A binder for this site on an anti-sigma factor antagonist from a Rhodocyclaceae bacterium faced a problem of mixed chemistry. The surface, formed by helices and neighbouring loops, placed oily side chains beside polar and charged ones. Covering the former can favor association, while covering the latter is costly unless their bonds to water are replaced.

Target sequence: MNVSTSTRDTVATIRLQGRFDFSVHREFREAVKSAVSASAVREIEIDLSAVSYMDSSALGMLLLSRENAATERKTVVLVRPAENVRQVLEVANFHKLFTIR

Starting binder, a 69-residue helical minibinder: MSAEEIREMAREIAEEALRNPRAFRRLLERFREAAEEYGDEDEVAYLLYSFQRLAGYLERAEEEEEEEQ

The predicted pose of the binder on its target:
């Protein structure tokens, strides 16, 4: 499981690779903190294209990231979830909370 | 309780969250009690906090559906 971050203009992208479950919590939490703290960043993209598995612990972490970003008036967008991940997001009605593209 | 046992408990909670919100709440309360007994681990506290936020979200979504009926 890898977490990497890149920033272009006002968008920070946090790329997750592998299993998005609690085992990645430290790396994910730190990546979010960095993106939220970056004064130029307005939007945080969480790239799920390389995520092979996601459970509800990841859903909780996504909710926390959204709340943390909101304290700095930043938005969180979920990008390119594969079908299995998309199904988890839709069952939880996360399309009502996040822009998913 | 070991880190592996805590992860297994978290997996069970994760599976119940979407299927049965009432069972999810019960399991989360047991997880909270276990976390208090286990001690001051950041991993456990973060897990608990994450699940609590999810539980609150799912409850509000359920309430909105009932009001629309």
């Amino acid at each position: 499981m890898n977490v990497s971050t890149s920033t272009r203009d006002t968008v920070a992208t946090i790329r997750l690779q592998g299993r998005f479950d609690f085992s990645v919590h430290r790396e994910f939490r730190e990546a979010v903190k960095s993106a939220v703290s970056a004064s130029a960043v307005r939007e945080i993209e969480i790239d799920l294209s390389a995520v092979s598995y996601m459970d509800s612990s990841a859903l909780g972490m996504l909710l926390l990231s959204r709340e943390n970003a909101a304290t700095e008036r930043k938005t969180v967008v979920l990008v390119r979830p594969a079908e299995n991940v998309r199904q988890v997001l839709e069952v939880a009605n996360f399309h009502k909370l996040f822009t998913i593209r | 309780m070991s880190a592996e046992e805590i992860r297994e408990m978290a997996r069970e909670i994760a599976e119940e969250a979407l299927r049965n919100p009432r069972a999810f709440r019960r399991l989360l309360e047991r997880f909270r009690e276990a976390a208090e007994e286990y001690g001051d681990e950041d991993e456990v506290a973060y897990l608990l906090y994450s699940f609590q936020r999810l539980a609150g979200y799912l409850e509000r979504a359920e309430e909105e559906e009932e009001e629309e009926q």

All structures and outcomes here were model predictions, and none was tested by experiment. Each variant was made from the best design so far, the incumbent, and compared with it. Swaps always refer to binder residues. The first incumbent was the starting design, which could not be placed reliably on the target.

## Variant 1: A14L+L47Y+S50A

Predicted binding to the target was reduced after A14L+L47Y+S50A. The swaps added bulk to the binder's first and third helices and removed a hydroxyl from the third. Neither design had a trustworthy placement, so there were no contacts to explain the loss.

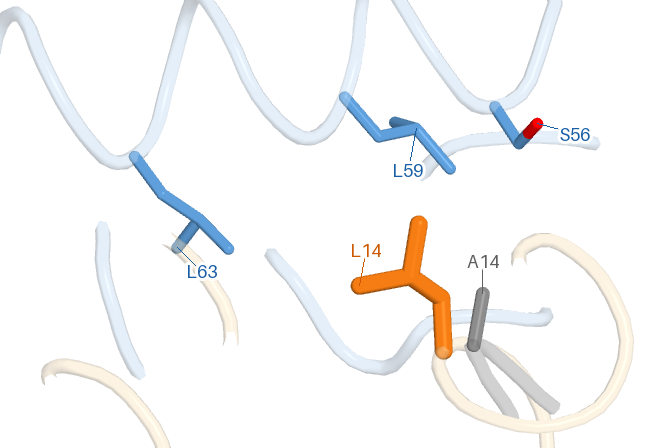
A14L near target S56, L59 and L63, with the old binder laid onto the new pose; in close-ups the old side chain is gray, the new one orange and target residues blue. Here and below, any dashes link polar atoms that lie close in one sampled model; the discussion ignores those that don't recur across predictions.

## Variant 2: E15K+Y46N

E15K+Y46N yielded what was predicted to be a looser binder. It reversed a charge in the first helix and traded an aromatic ring for a small amide in the third. Placement remained uncertain, and neither swap could be singled out.

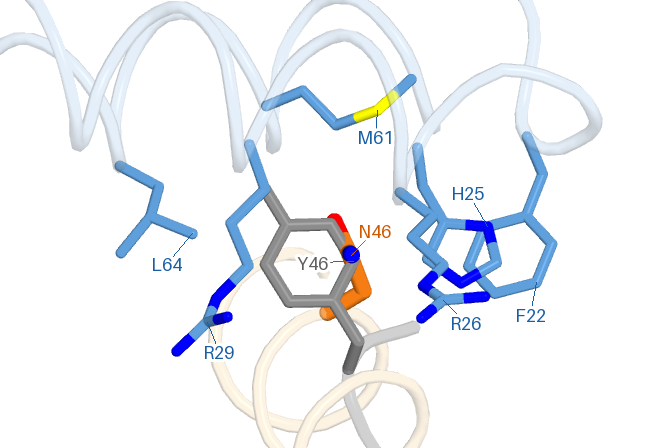
Y46N with target F22, H25, R26, R29, M61 and L64.

## Variant 3: I13V+Y49R

For I13V+Y49R, the computed binding call was an improvement, and this variant became the incumbent. The binder now had a credible position, with V13 in the first helix grazing target S56 and R49 in the third grazing target L64. Such light contacts hardly explained the gain. The pair may have helped the helices settle against the site, but their contributions could not be separated.

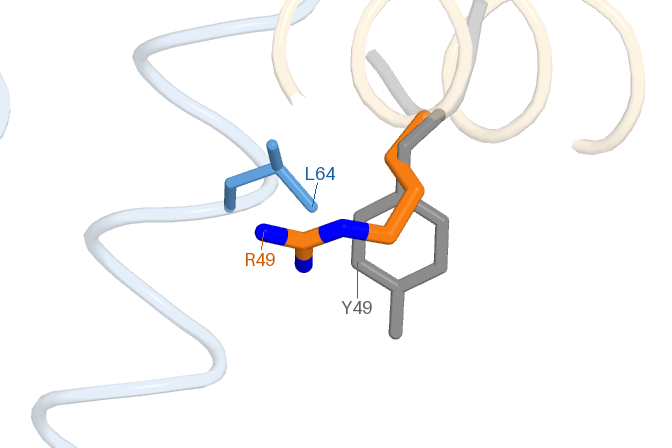
Y49R beside target L64.

## Variant 4: R11E

Relative to the incumbent, R11E made an equivalent binder in the prediction and was not kept. R11, in the first helix, had only brushed target F22, and the glutamate made no lasting contact. The position appeared peripheral enough to tolerate a charge reversal.

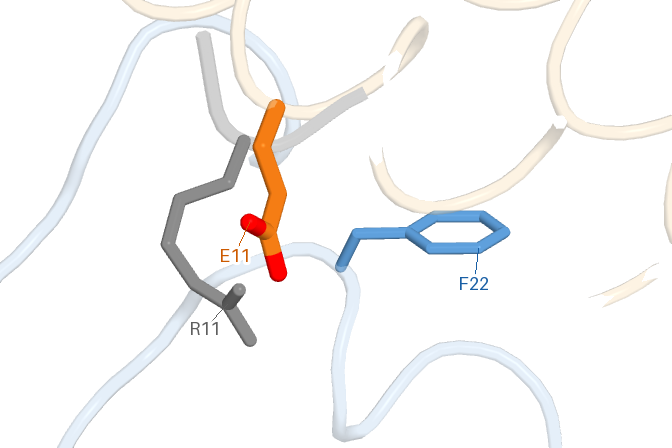
R11E near target F22.

## Variant 5: L18Y+Y46E+S50R

With L18Y+Y46E+S50R, predicted binding deteriorated sharply, and the binder lost its defined placement. In the incumbent, L18 had rested on target L59 and V91, Y46 had lain across target H25, R29, M61 and L64, and S50 had sat against target G60. Extra bulk at 18 or 50, or the loss of the ring at 46, could each have disrupted that fit.

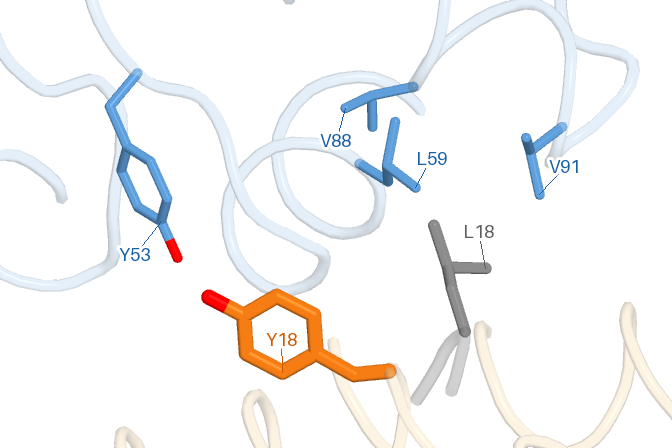
L18Y with target Y53, L59, V88 and V91, the variant laid onto the earlier design's pose.

## Variant 6: R7I+Y46E

Modelled binding was reduced after R7I+Y46E, again with no reliable placement. R7 had leaned on target F22 from the first helix. Glutamate at 46 might in principle have paired with target R29, but it offered little to cover M61 and L64 as the tyrosine had. That was a plausible cause, although R7I could also have contributed.

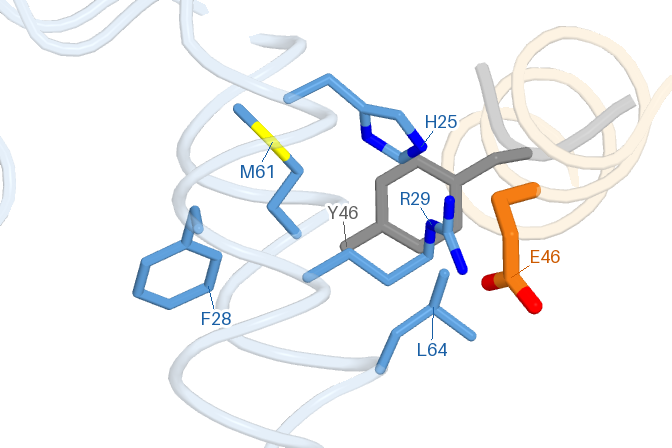
Y46E with target H25, F28, R29, M61 and L64.

## Variant 7: Y57H

Y57H yielded a binder predicted to be tighter and was carried forward. In the third helix, Y57 had hydrogen-bonded to the backbone of target A92 and N93 while resting against F94 and L97. Histidine kept the bond to A92 and touched N93, F94 and L97. Binder L58 also gained contact with target A92, and binder A61 with target N93, suggesting that the smaller ring let this stretch of helix sit closer.

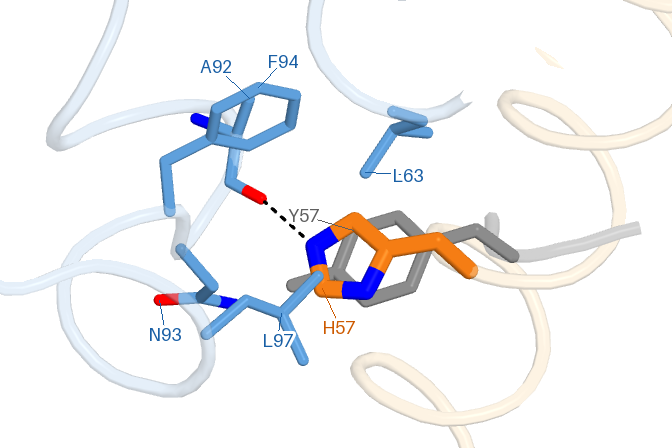
Y57H with target L63, A92, N93, F94 and L97.

## Variant 8: R53K

For R53K, the computed call was essentially unchanged, so the arginine stayed. From the third helix, R53 had lain along target L63, L64 and E67 and formed a salt bridge with E67. Lysine preserved the bridge and both leucine contacts. Either residue seemed to supply what was useful here, a long hydrocarbon stem with a positive tip.

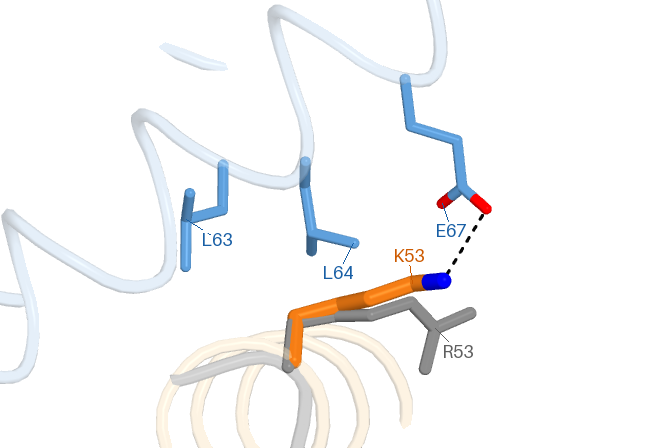
R53K with target L63, L64 and E67.

## Variant 9: A14L

Relative to the incumbent, A14L made a far poorer binder in the prediction. The backbone of A14 had been hydrogen-bonded to target S56, whereas the leucine variant could not be positioned with confidence. A backbone bond requires a close approach, and the larger side chain probably left no room for it.

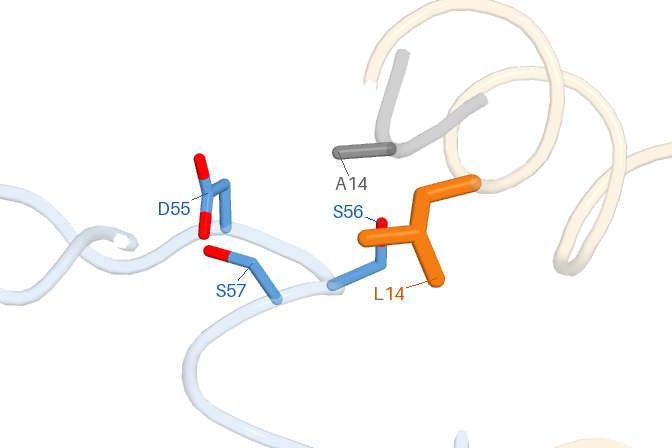
A14L with target D55, S56 and S57.

## Variant 10: A61E

With A61E, binding was predicted to improve, and the swap was kept. A61, late in the third helix, had simply touched target N93. Glutamate contacted both N93 and K96, adding a hydrogen bond to the first and a salt bridge to the second. These matched polar partners apparently outweighed the loss of the contact between binder L58 and target A92.

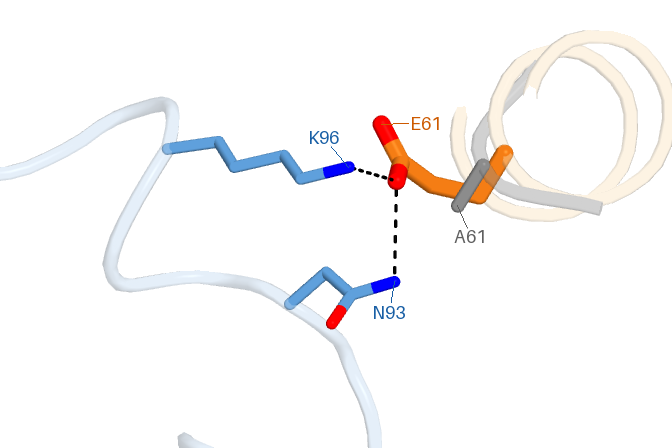
A61E with target N93 and K96.

## Variant 11: L47I

Predicted binding improved after L47I, giving a new incumbent. Both side chains rested on target F22 from the third helix, and binder S50 now reached target L64 as well. Isoleucine branches closer to the backbone, which may have refined the fit while keeping a nonpolar partner for the phenyl ring.

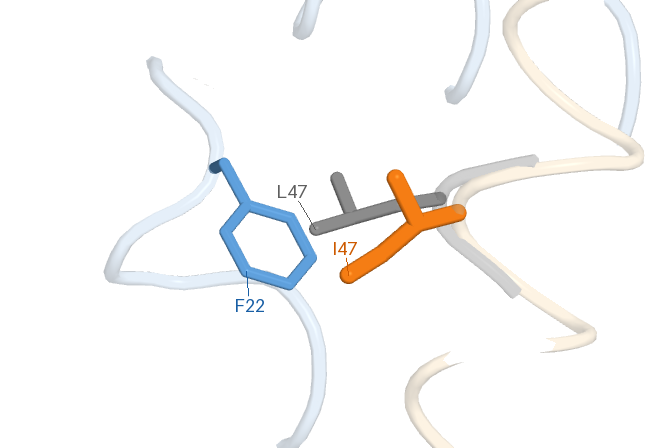
L47I against target F22.

## Variant 12: R49I

R49I yielded a much looser binder in the model, with no dependable placement. R49 had touched target L64 but also lay near the like charge of target R29, so a hydrophobic replacement could have looked attractive. The old contacts did not account for so large a loss. Since the starting design, with tyrosine here, also lacked a defined position, a flexible, water-friendly side chain may have suited this spot.

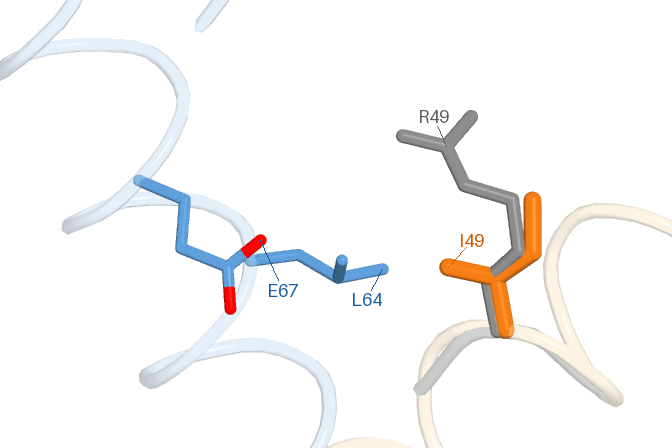
R49I with target L64 and E67.

## Variant 13: S50L

For S50L, the computed binding call was greatly weakened. The serine had fitted against target G60 and L64, while leucine touched S57 and G60 and lost L64. Glycine lets a partner helix come very near, and the bulkier residue probably disturbed that close approach.

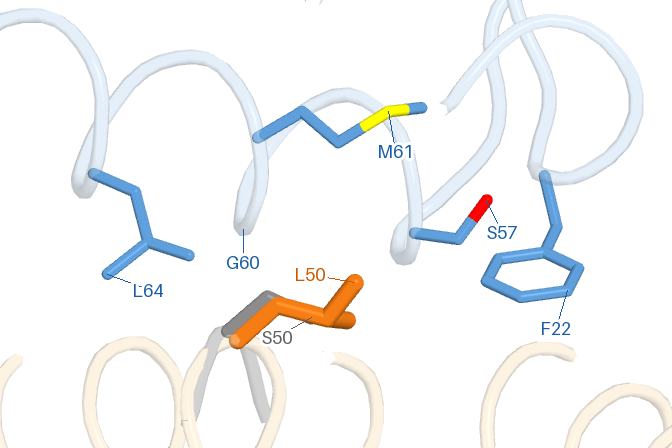
S50L with target F22, S57, G60, M61 and L64.

## Variant 14: A10G

Relative to the incumbent, A10G made a poorer predicted binder. Neither residue kept up any contact with the target, so the interface offered no explanation. Glycine favors helices less than alanine does and may have loosened the binder's first helix.

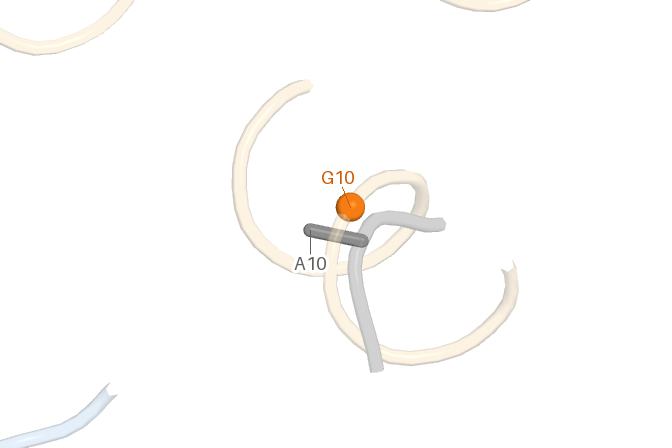
A10G, with no target residue close enough to be drawn.

## Variant 15: R7F

With R7F, predicted binding persisted about unchanged, and the swap was not adopted. Although R7 had touched target F22 in an earlier incumbent, it no longer did so consistently. Phenylalanine found no stable partner either, so its added nonpolar surface apparently went unused.

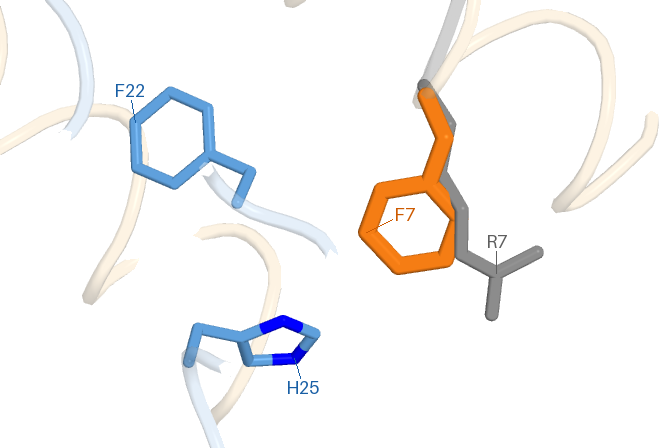
R7F near target F22 and H25.

## Variant 16: R7I+E43A+R53K

Modelled binding fell steeply after R7I+E43A+R53K, and the binder's position became uncertain. R7 had been free of the target, E43 in the third helix had touched target H25, and R53 had bridged to target E67. R53K alone had been neutral earlier, which directed suspicion toward the lost acid at 43, the isoleucine at 7, or the combination.

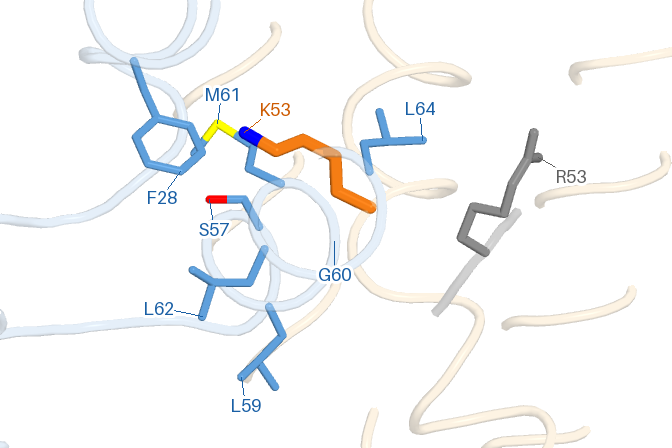
R53K with target F28, S57, L59, G60, M61, L62 and L64, the variant laid onto the earlier design's pose.

## Variant 17: M1P+L27K+E43D

M1P+L27K+E43D yielded a tighter binder by prediction, and all three swaps were carried forward. Position 1, at the terminus, and position 27, in the second helix, stayed clear of the target. Where E43 had touched only target H25, D43 contacted H25 and R26 and formed salt bridges with R26 and R29. Binder D42 exchanged its salt bridge with target R29 for a backbone hydrogen bond, and binder S50 lost target L64. The shorter acid seemed well placed between the arginines, but no variant isolated its effect.

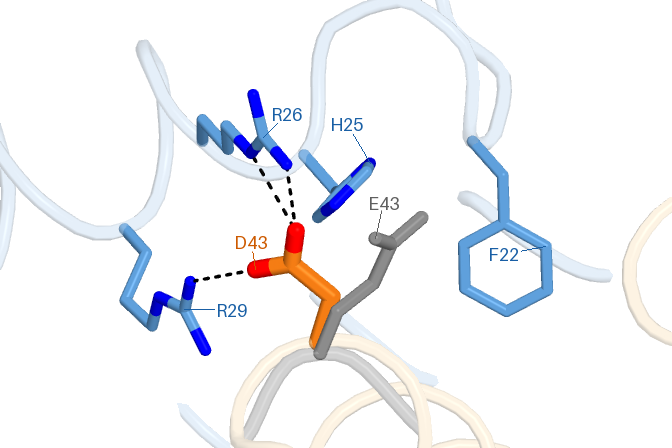
E43D with target F22, H25, R26 and R29.

## Variant 18: R19N

For R19N, the computed call was weaker binding. Neither side chain engaged the target steadily, and binder S50 even regained target L64, so the contacts did not explain the result. Asparagine's lower helix propensity may have mattered at the end of the first helix.

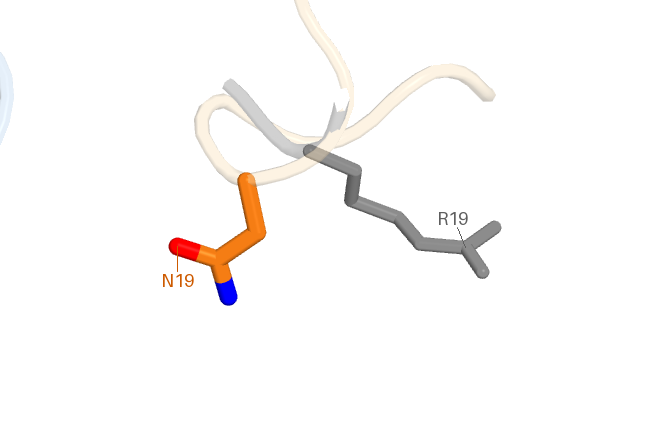
R19N, with no target residue close enough to be drawn.

## Variant 19: A10G+L18A

Relative to the incumbent, A10G+L18A was predicted to bind far more poorly. Position 10 remained out of contact, and A18 no longer reached target L59 and V91. The interface also shifted: binder S50 and F51 left target F22, binder A14 and I47 picked up target S57 and H25 respectively, and binder R7 approached the like charge of target R26. A10G alone had hurt an earlier incumbent less, suggesting that losing the leucine added to the damage.

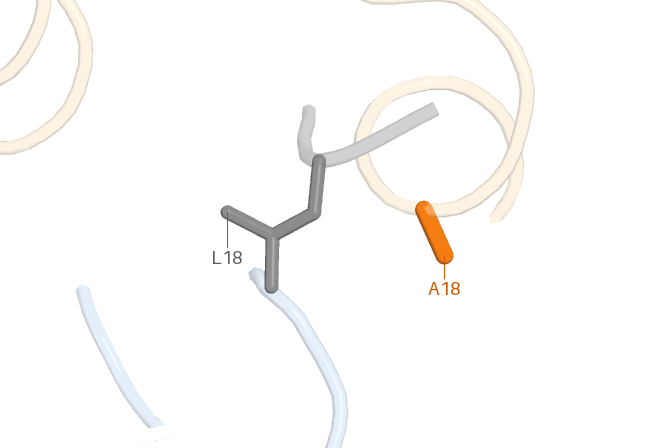
L18A, with the old binder laid onto the new pose and no target residue close enough to be drawn.

## The resulting design

The best design overall was variant 17, which carried M1P+I13V+L27K+E43D+L47I+Y49R+Y57H+A61E. It had a confidently modelled interface and was predicted to bind far better than the start.

Final sequence: PSAEEIREMAREVAEEALRNPRAFRRKLERFREAAEEYGDEDDVAYILRSFQRLAGHLEREEEEEEEEQ

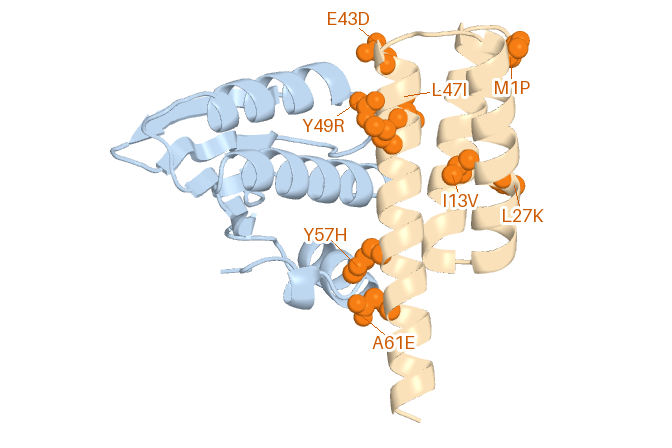
The final complex, with the target pale blue, the binder pale orange and side chains that differ from the start as orange spheres.

## What the predictions favored

The predictions favored a nonpolar centre covered mainly by the binder's third helix. Y46 spread its ring over target M61 and L64, I47 and F51 met target F22, and L54 met target L59 and L63, with L18 reaching target L59 and V91 from the first helix. F51 and L54 were never varied, so their roles rested on contacts alone. Small residues were preferred at the closest approaches: alanine at 14, by target S56, and serine at 50, by target G60.

Around that centre, the target appeared to want matched polar partners. These were an aspartate at 43 for target R26 and R29, arginine or lysine at 53 for target E67, and histidine at 57 for the backbone of target A92, beside F94 and L97. Glutamate at 61 served target N93 and K96, and binder E64 also paired with K96. Arginine was favored at 49, for reasons the contacts left unclear.

The clearest swaps to avoid were leucine at 14 or 50 and isoleucine at 49. Replacing L18 or Y46 also accompanied predicted losses, though only in combination with other swaps. Away from the interface, the predictions disfavored glycine at 10 and asparagine at 19, both poor helix formers.